The target is a SET domain-containing protein from the Parcubacteria group.

Target sequence: MKTDIPSKLNKKNEHRVRVGRSSAGLGLFATDFFQKGEHIVEYVGKRLTNKEVDKIVENRYLLQINEKYTIDGSTRANIARYANHSCKPNAETDTFRGRAYIIAKKTIRPGDEITWNYGKAYFDDFIKDGGCKCSECASVGVA

Starting binder sequence: MKVRYLRLLFASGGFIDIRIELSPDGSRFRVTQAFQAASPSPAEEERRDAERFYRRVVARVRRAQ

Computed backbone of the complex, before any changes:
Amino acid sequence: MKTDIPSKLNKKNEHRVRVGRSSAGLGLFATDFFQKGEHIVEYVGKRLTNKEVDKIVENRYLLQINEKYTIDGSTRANIARYANHSCKPNAETDTFRGRAYIIAKKTIRPGDEITWNYGKAYFDDFIKDGGCKCSECASVGVA
Amino acid sequence: MKVRYLRLLFASGGFIDIRIELSPDGSRFRVTQAFQAASPSPAEEERRDAERFYRRVVARVRRAQ
Repeated sequence: MKTDIPSKLNKKNEHRVRVGRSSAGLGLFATDFFQKGEHIVEYVGKRLTNKEVDKIVENRYLLQINEKYTIDGSTRANIARYANHSCKPNAETDTFRGRAYIIAKKTIRPGDEITWNYGKAYFDDFIKDGGCKCSECASVGVA
Repeated sequence: MKVRYLRLLFASGGFIDIRIELSPDGSRFRVTQAFQAASPSPAEEERRDAERFYRRVVARVRRAQ
């Protein structure tokens, strides 16, 4: 018997994962085995309507689950937000009954970093390069 | 320039990232986007949803100027 069903006290498998340092800052790491298709953590947050989303100016943790609802995962309760990008990820998202989960895409072993595919490299590189190079910003810098 | 980020993930695995650049005096802004569709999902519907989200963000930023 490898595992029991996570209890309410473990809250969304938090004891089977941990936040730790990766090469790009913080990352999410397995402390247990996960089999393909197994739920790892819920993407936790307030469920927003499209009207509520339209009021948001800055948020990197919005997850649209259907045409009507988006989860705002920006709070610290959402440990799934620490999962970093990989072009060869071992995890992906899935929805069930209006909730969203990070699930294992293949076997994940203790110590493995849990990753999913999003455009991390593009935005991280652009930010590190020091901002906007558009013609308007460039013309200000020329002056 | 002040830079702000929005990321909208789709449950299918695709996403759109939006980068908003605002000049310090508020006189200029630029909104750029990067969209990635999940393979093999229907890219056209995700692209359409992403474009609608982008257009709403641009409209909101423009009104705040």

All structures and effects on binding described here are computed from predicted complexes, not measured.

## Variant 1: L9P

L9P is predicted to diminish binding. In the starting design, the first template, Leu9 lies in the binder's first strand. Its backbone hydrogen-bonds with that of target Leu62 and Gln64, while its side chain rests against target Leu63, Trp116 and Tyr118. With proline, the model cannot place the binder reliably. Proline lacks an amide hydrogen and fits poorly in a β-strand, so it probably disrupts the pairing between the chains.

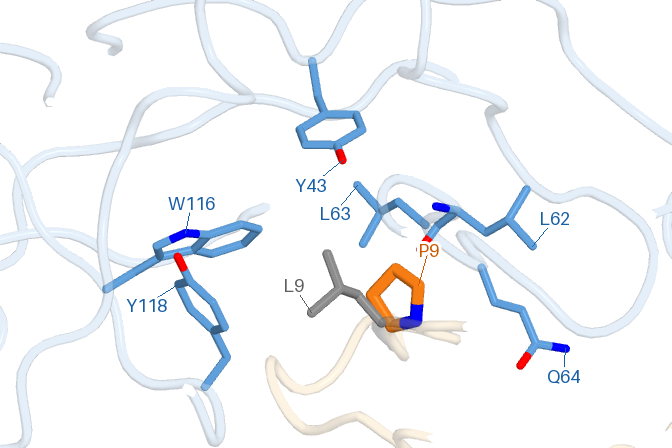
L9P laid onto the template's pose near target Leu62, Leu63, Gln64, Trp116 and Tyr118, with the old side chain gray, the new one orange and target residues blue. Dashes in these pictures mark polar contacts in a single prediction; some don't hold up in repeat predictions, and the text doesn't count them.

## Variant 2: L9R/R60D

The calculation disfavors L9R/R60D, and the binder's position becomes uncertain. Arginine at position 9 would bring a charge into the largely nonpolar patch that held leucine. Arg60, in the binder's helix, had hydrogen-bonded to the backbone of target Asp54 and Ile56 and lain against Asp54 and Lys55. Either substitution could be responsible, and this variant cannot separate them.

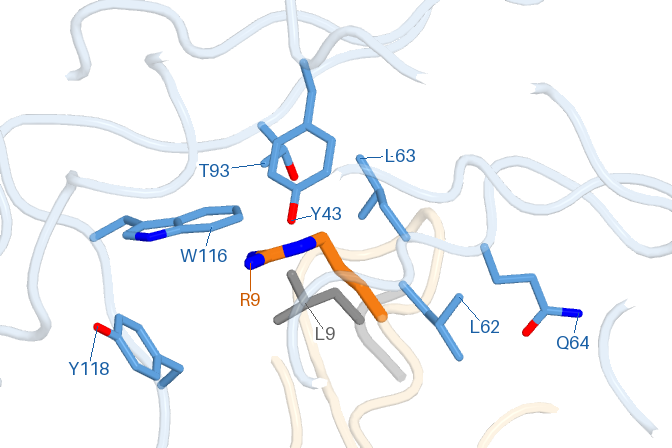
L9R laid onto the template's pose, with target Leu62, Leu63, Gln64, Trp116 and Tyr118.

## Variant 3: R60D

With R60D alone, predicted affinity falls. No dependable binding geometry emerges, so this substitution is harmful even with Leu9 intact. Arginine can reach out and donate hydrogen bonds to the backbone carbonyls at the end of the target's short helix. Aspartate is shorter, cannot donate those bonds and may be repelled by target Asp54.

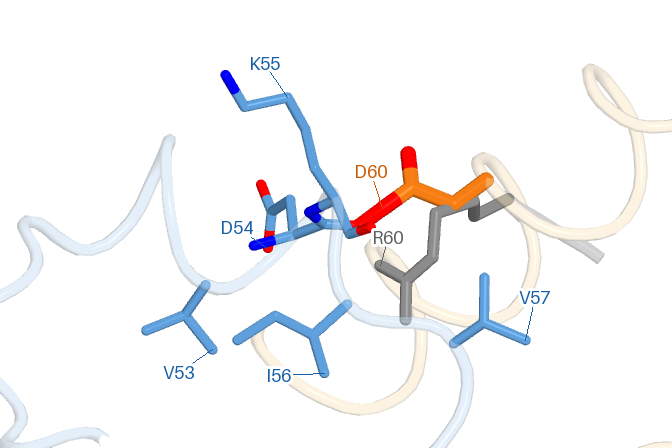
R60D beside target Asp54, Lys55 and Ile56.

## Variant 4: F29L/R60P

F29L/R60P is predicted to be damaging, and leaves the complex poorly defined. Binder Phe29, in a loop, only grazed target Glu136. Proline at position 60 removes arginine's hydrogen bonds to the target and may also distort the binder's helix. Given the result for R60D, it is the likelier cause, although F29L is not tested separately.

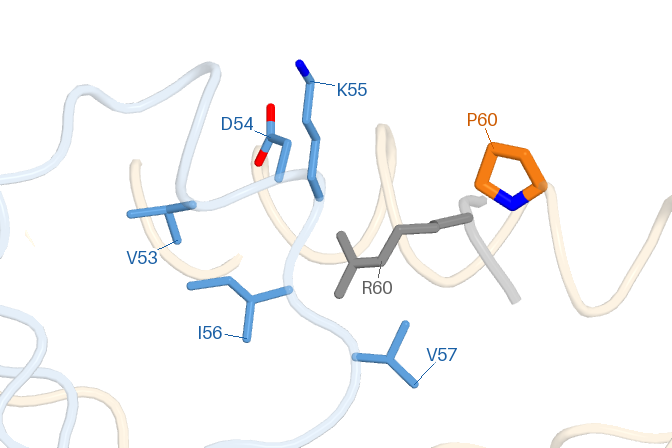
R60P laid onto the template's pose, near target Asp54, Lys55 and Ile56.

## Variant 5: S12R

The calculation favors S12R. Neither serine nor arginine holds a consistent contact with the target from this binder loop, just past the first strand. The binder does settle into a different pose, but the contacts do not explain the gain. This variant becomes the template.

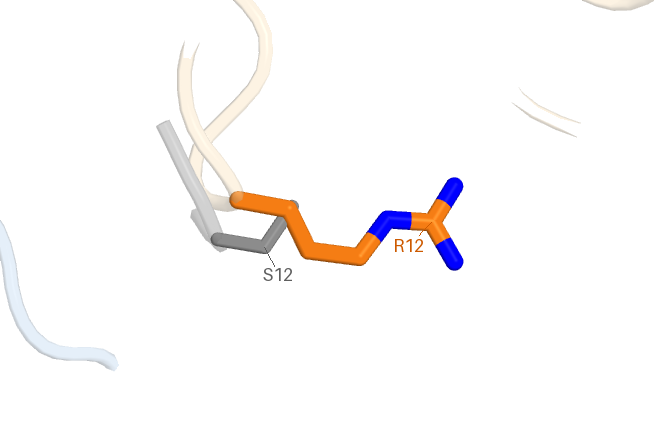
S12R, with no target residue close enough to be drawn.

## Variant 6: Y5H

Y5H is predicted to be tolerated, with little change in binding. The pose moves, yet histidine does what tyrosine did in the binder's first strand: it pairs with target Asn59 through the backbone and leans on target Arg60. Backbone pairing does not require one particular side chain, and either ring appears adequate here. The template keeps Tyr5.

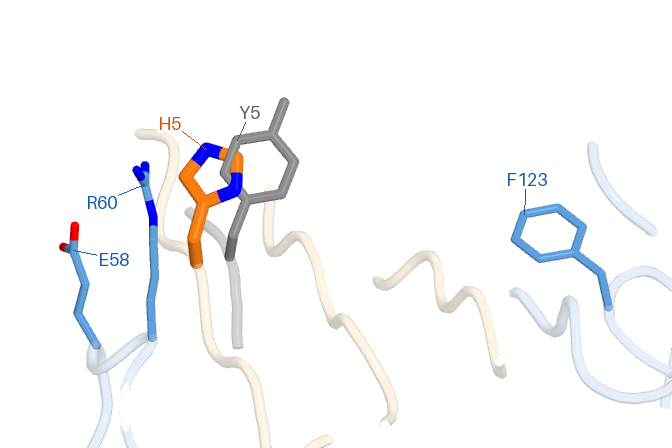
Y5H with target Glu58, Arg60 and Phe123.

## Variant 7: R7M/R19W

Predicted affinity falls sharply with R7M/R19W. In the template, Arg7 of the binder's first strand forms a backbone hydrogen bond with target Asn59 and lies against target Arg60 and Tyr118. Arg19, in the second strand, has no lasting target contact. The variant yields no trustworthy pose. Methionine may be a poor replacement beside the Tyr118 ring, or the bulky tryptophan may disturb the binder's sheet, but the two effects are not separated.

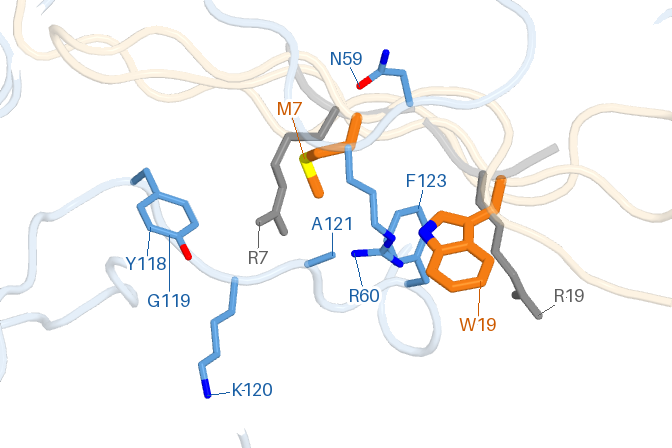
R7M/R19W laid onto the template's pose, with target Asn59, Arg60, Tyr118 and Phe123.

## Variant 8: R56D/R60E

R56D/R60E is strongly disfavored by the calculation. The two arginines sit a turn apart on the binder's helix, where Arg56 forms a salt bridge with target Asp54 and Arg60 hydrogen-bonds to the backbone of Asp54 and Ile56. Once both are acidic, the model no longer settles on a binding mode. The likely reason is that carboxylates now face a target surface that itself offers a carboxylate and carbonyl oxygens, turning attraction into repulsion.

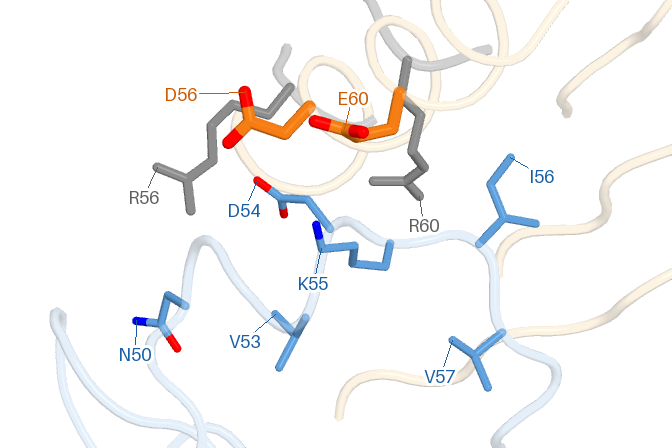
R56D/R60E opposite target Asp54, Lys55 and Ile56.

## Variant 9: F10H/R56Q

F10H/R56Q lowers the predicted affinity. In the binder's first strand, His10 keeps phenylalanine's contact with target Gln64 and adds a hydrogen bond to it. On the helix, Gln56 only brushes target Asp54, and the salt bridge is gone.

The binder also shifts. Its Phe15 meets target Ala121 and its Gln36 meets Gly119 and Lys120, while its Arg4 and Leu6 leave target Val57 and its Leu9 leaves Leu63. The lost salt bridge and nonpolar packing plausibly outweigh the additions, though neither substitution can be blamed alone.

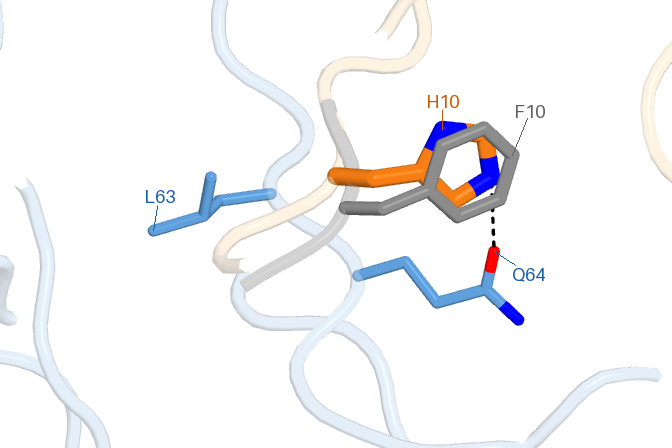
F10H next to target Leu63 and Gln64.

## Variant 10: R19F

Predicted binding is essentially unchanged by R19F. Like arginine, phenylalanine at this position in the binder's second strand does not engage the target consistently. The pose adjusts, bringing binder Gln36 against target Ala121 and binder Pro40 against target Tyr122, without a net benefit. Arg19 stays in the template. That an aromatic ring is accepted here points tentatively to R7M as the problem in variant 7, although tryptophan is larger than phenylalanine.

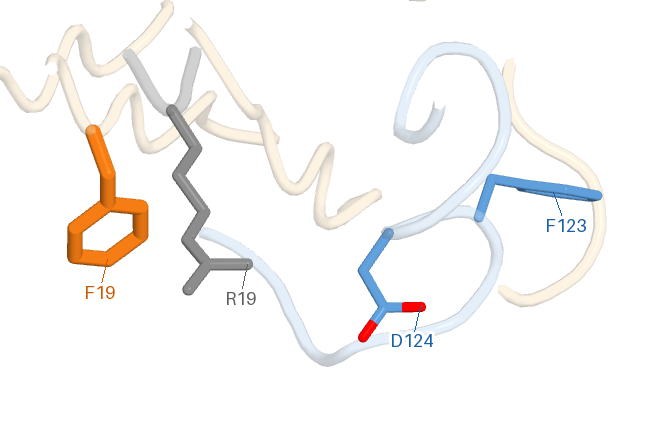
R19F with target Phe123 and Asp124.

## Variant 11: A11K/R19S

A11K/R19S is predicted to weaken binding. Ala11, in the loop just after the binder's first strand, uses its backbone to hydrogen-bond with target Gln64 and Thr93, and it touches target Ile65. The variant cannot be positioned with confidence. Since position 19 has no stable contact and has already accepted a different residue, suspicion falls on the long, charged lysine at this close approach, though it is not isolated.

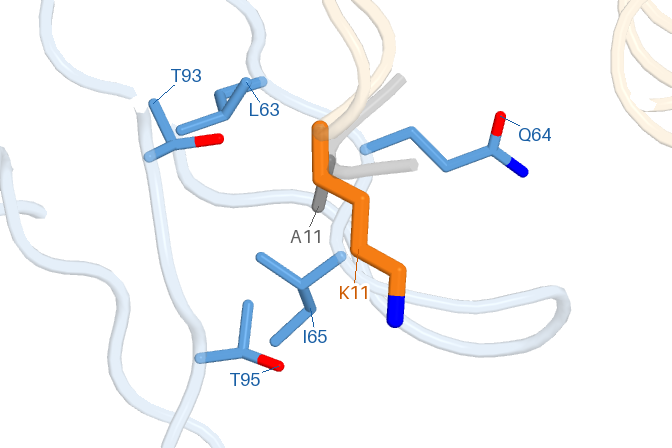
A11K among target Gln64, Ile65, Thr93 and Thr95.

## Variant 12: L9F

The calculation is indifferent to L9F. Phenylalanine preserves the backbone bonds to target Leu62 and Gln64 and occupies the same patch of Leu63, Trp116 and Tyr118, which suggests room for a larger hydrophobic side chain. The pose shifts around target Gln64: binder Leu8 and Phe10 lose touch with it, and Ala11 trades its backbone pairing for other contacts with that residue. Binder Gln36 also reaches target Lys120. The template retains Leu9.

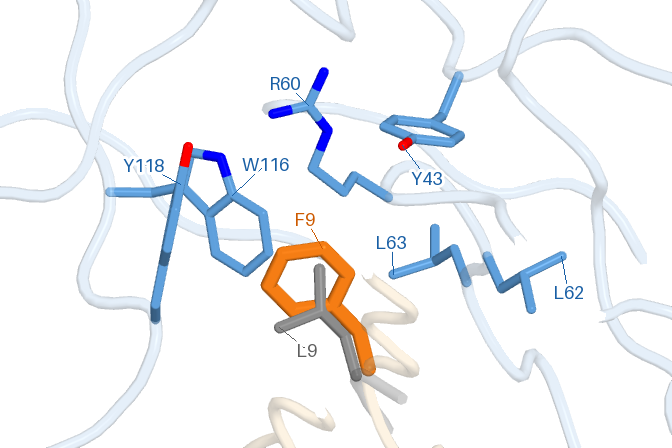
L9F with target Leu62, Leu63, Trp116 and Tyr118.

## Variant 13: A11D

A11D is predicted to be damaging. Alanine's hydrogen bonds to target Gln64 and Thr93 and its contact with Ile65 give way to an unresolved pose. This time position 11 is the only change. Because variants with either charge here have lost ground, the sign is probably not the issue. The site more likely needs a small, uncharged residue that lets the binder's backbone come close.

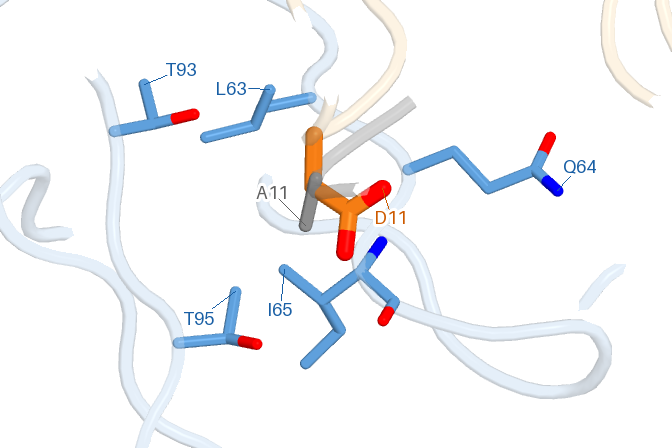
A11D among target Gln64, Ile65, Thr93 and Thr95.

## Variant 14: I18V

I18V is predicted to boost binding. Neither residue has a persistent target contact from this position in the binder's second strand. Elsewhere, the backbone of binder Ala38 gains a hydrogen bond to target Asn117. Removing a methylene group may adjust the binder's own packing enough to reposition that loop, so the benefit is presumably indirect. I18V joins S12R in the template.

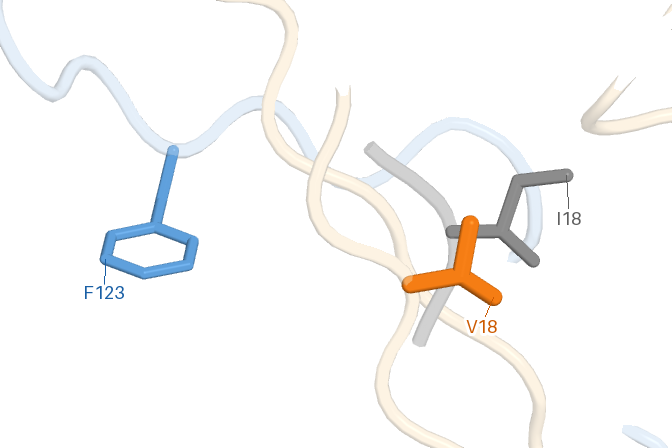
I18V with target Phe123.

## Variant 15: F29N/Q65E

Predicted affinity rises with F29N/Q65E. Position 29 lies in a binder loop and position 65 is its C-terminus, and neither contacts the target consistently before or after. Binder Asp49, on the helix, now rests against target Gln64, but this does little to explain the gain or to assign it to one substitution. Both are carried forward.

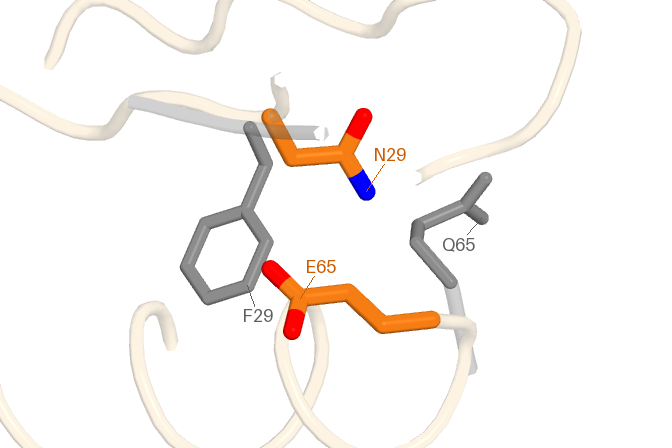
F29N/Q65E, with the old binder laid onto the new pose and no target residue close enough to be drawn.

## Variant 16: F15T/D49S

F15T/D49S is predicted to be advantageous. Phe15, in the binder's second strand, lay against target Tyr118 and Gly119. Thr15 instead hydrogen-bonds to the backbone of Tyr118 through both its own backbone and its side chain. On the helix, Asp49 touched and hydrogen-bonded to target Gln64, whereas Ser49 bonds to target Glu67, a partner that aspartate would tend to repel.

As the pose shifts, binder Ala37 pairs with the backbone of target Lys120 and binder Pro40 settles against Tyr122. The smaller threonine may let this target loop approach more closely, but the credit belongs to the pair, which enters the template.

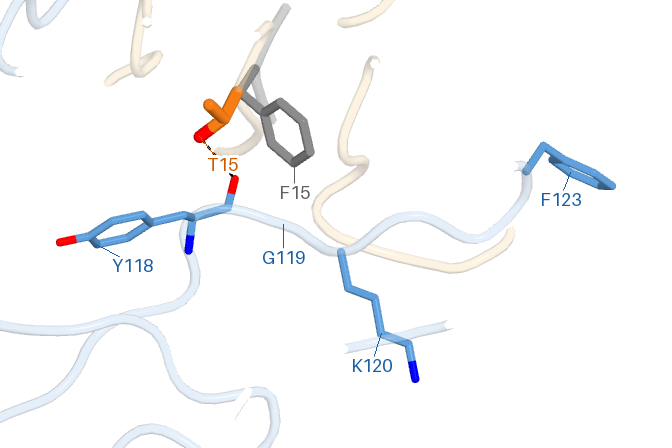
F15T beside target Tyr118, Gly119 and Lys120.

## Variant 17: A38E

A38E is predicted to diminish binding severely. Ala38, in the loop after the binder's third strand, made a backbone hydrogen bond to target Asn117. Glutamate loses it and only skims Asn117, Gly119 and Lys120, forming no salt bridge with the lysine. A new hydrogen bond from binder Ser49 to target Gln64 does not compensate. A larger, charged side chain probably fits poorly where the two loops meet.

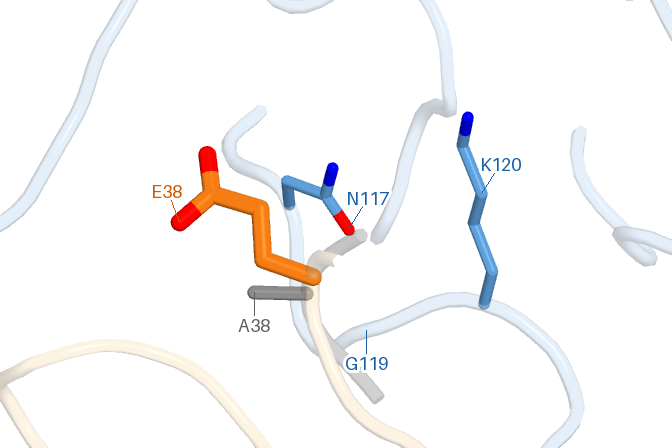
A38E near target Asn117, Gly119 and Lys120.

## Variant 18: A38G

A38G is tolerated by the calculation, with no clear change. Glycine also loses the hydrogen bond to target Asn117, making only faint contact with Asn117 and Gly119. In the shifted pose, binder Ala37 and Pro40 release target Lys120 and Tyr122, while the backbone of binder Tyr5 gains a bond to target Glu58. The Asn117 bond thus seems dispensable, which suggests that glutamate's bulk or charge caused the drop in variant 17. The template keeps Ala38.

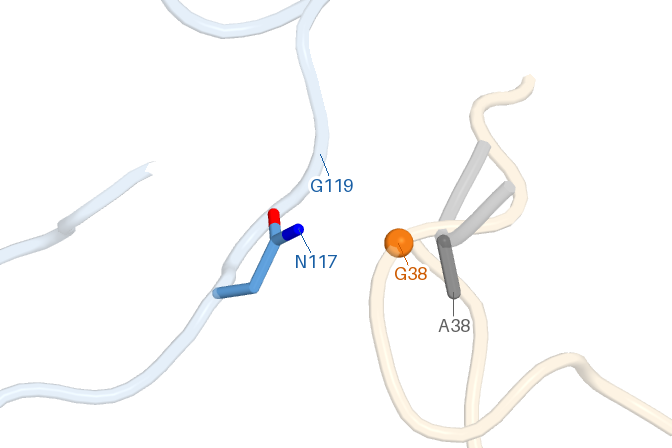
A38G near target Asn117 and Gly119.

## The resulting design

The best design is variant 16, which carries S12R/F15T/I18V/F29N/D49S/Q65E. It has a confidently modelled interface and is predicted to bind far better than the starting design.

Final binder sequence: MKVRYLRLLFARGGTIDVRIELSPDGSRNRVTQAFQAASPSPAEEERRSAERFYRRVVARVRRAE

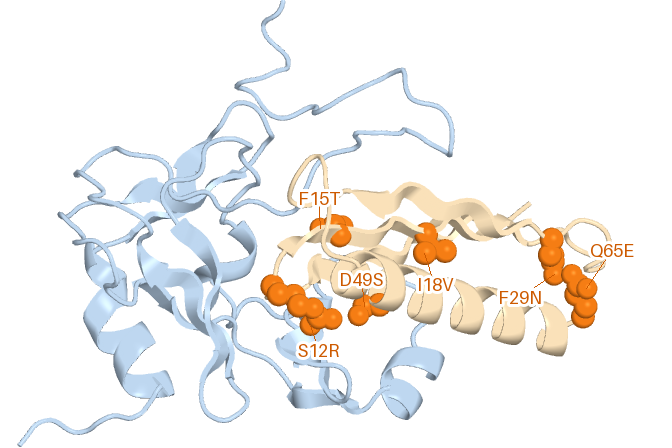
The final complex, with the target pale blue, the binder pale orange and the side chains that differ from the start as orange spheres.

## What this target wants from a binder

The predictions favor a binder strand, here positions 5 to 11, that pairs with the backbone of target Asn59, Leu62 and Gln64. Position 9 suits leucine or phenylalanine against target Leu63, Trp116 and Tyr118, and position 11 suits a small, neutral residue. Leu6, Leu8 and Phe10 add packing, and Arg7 is probably worth keeping. Position 5 accepts tyrosine or histidine.

On the helix, the calculation favors arginines at positions 56 and 60, facing target Asp54 and the neighboring backbone. Binder Phe53 covers target Val53, while Ser49 and Arg52 engage target Glu67.

The target loop from Asn117 to Tyr122 is met largely through backbone hydrogen bonds, from binder Gly14, Thr15, Ala37 and Ala38, with Pro40 against Tyr122. Threonine at position 15 is favored together with serine at 49, and position 38 accepts alanine or glycine.

The predictions argue against proline in the pairing strand, acidic residues opposite target Asp54, and charged side chains larger than alanine at positions 11 and 38. They also reward some substitutions with no steady target contact, such as S12R and I18V, so positions outside the interface are worth exploring.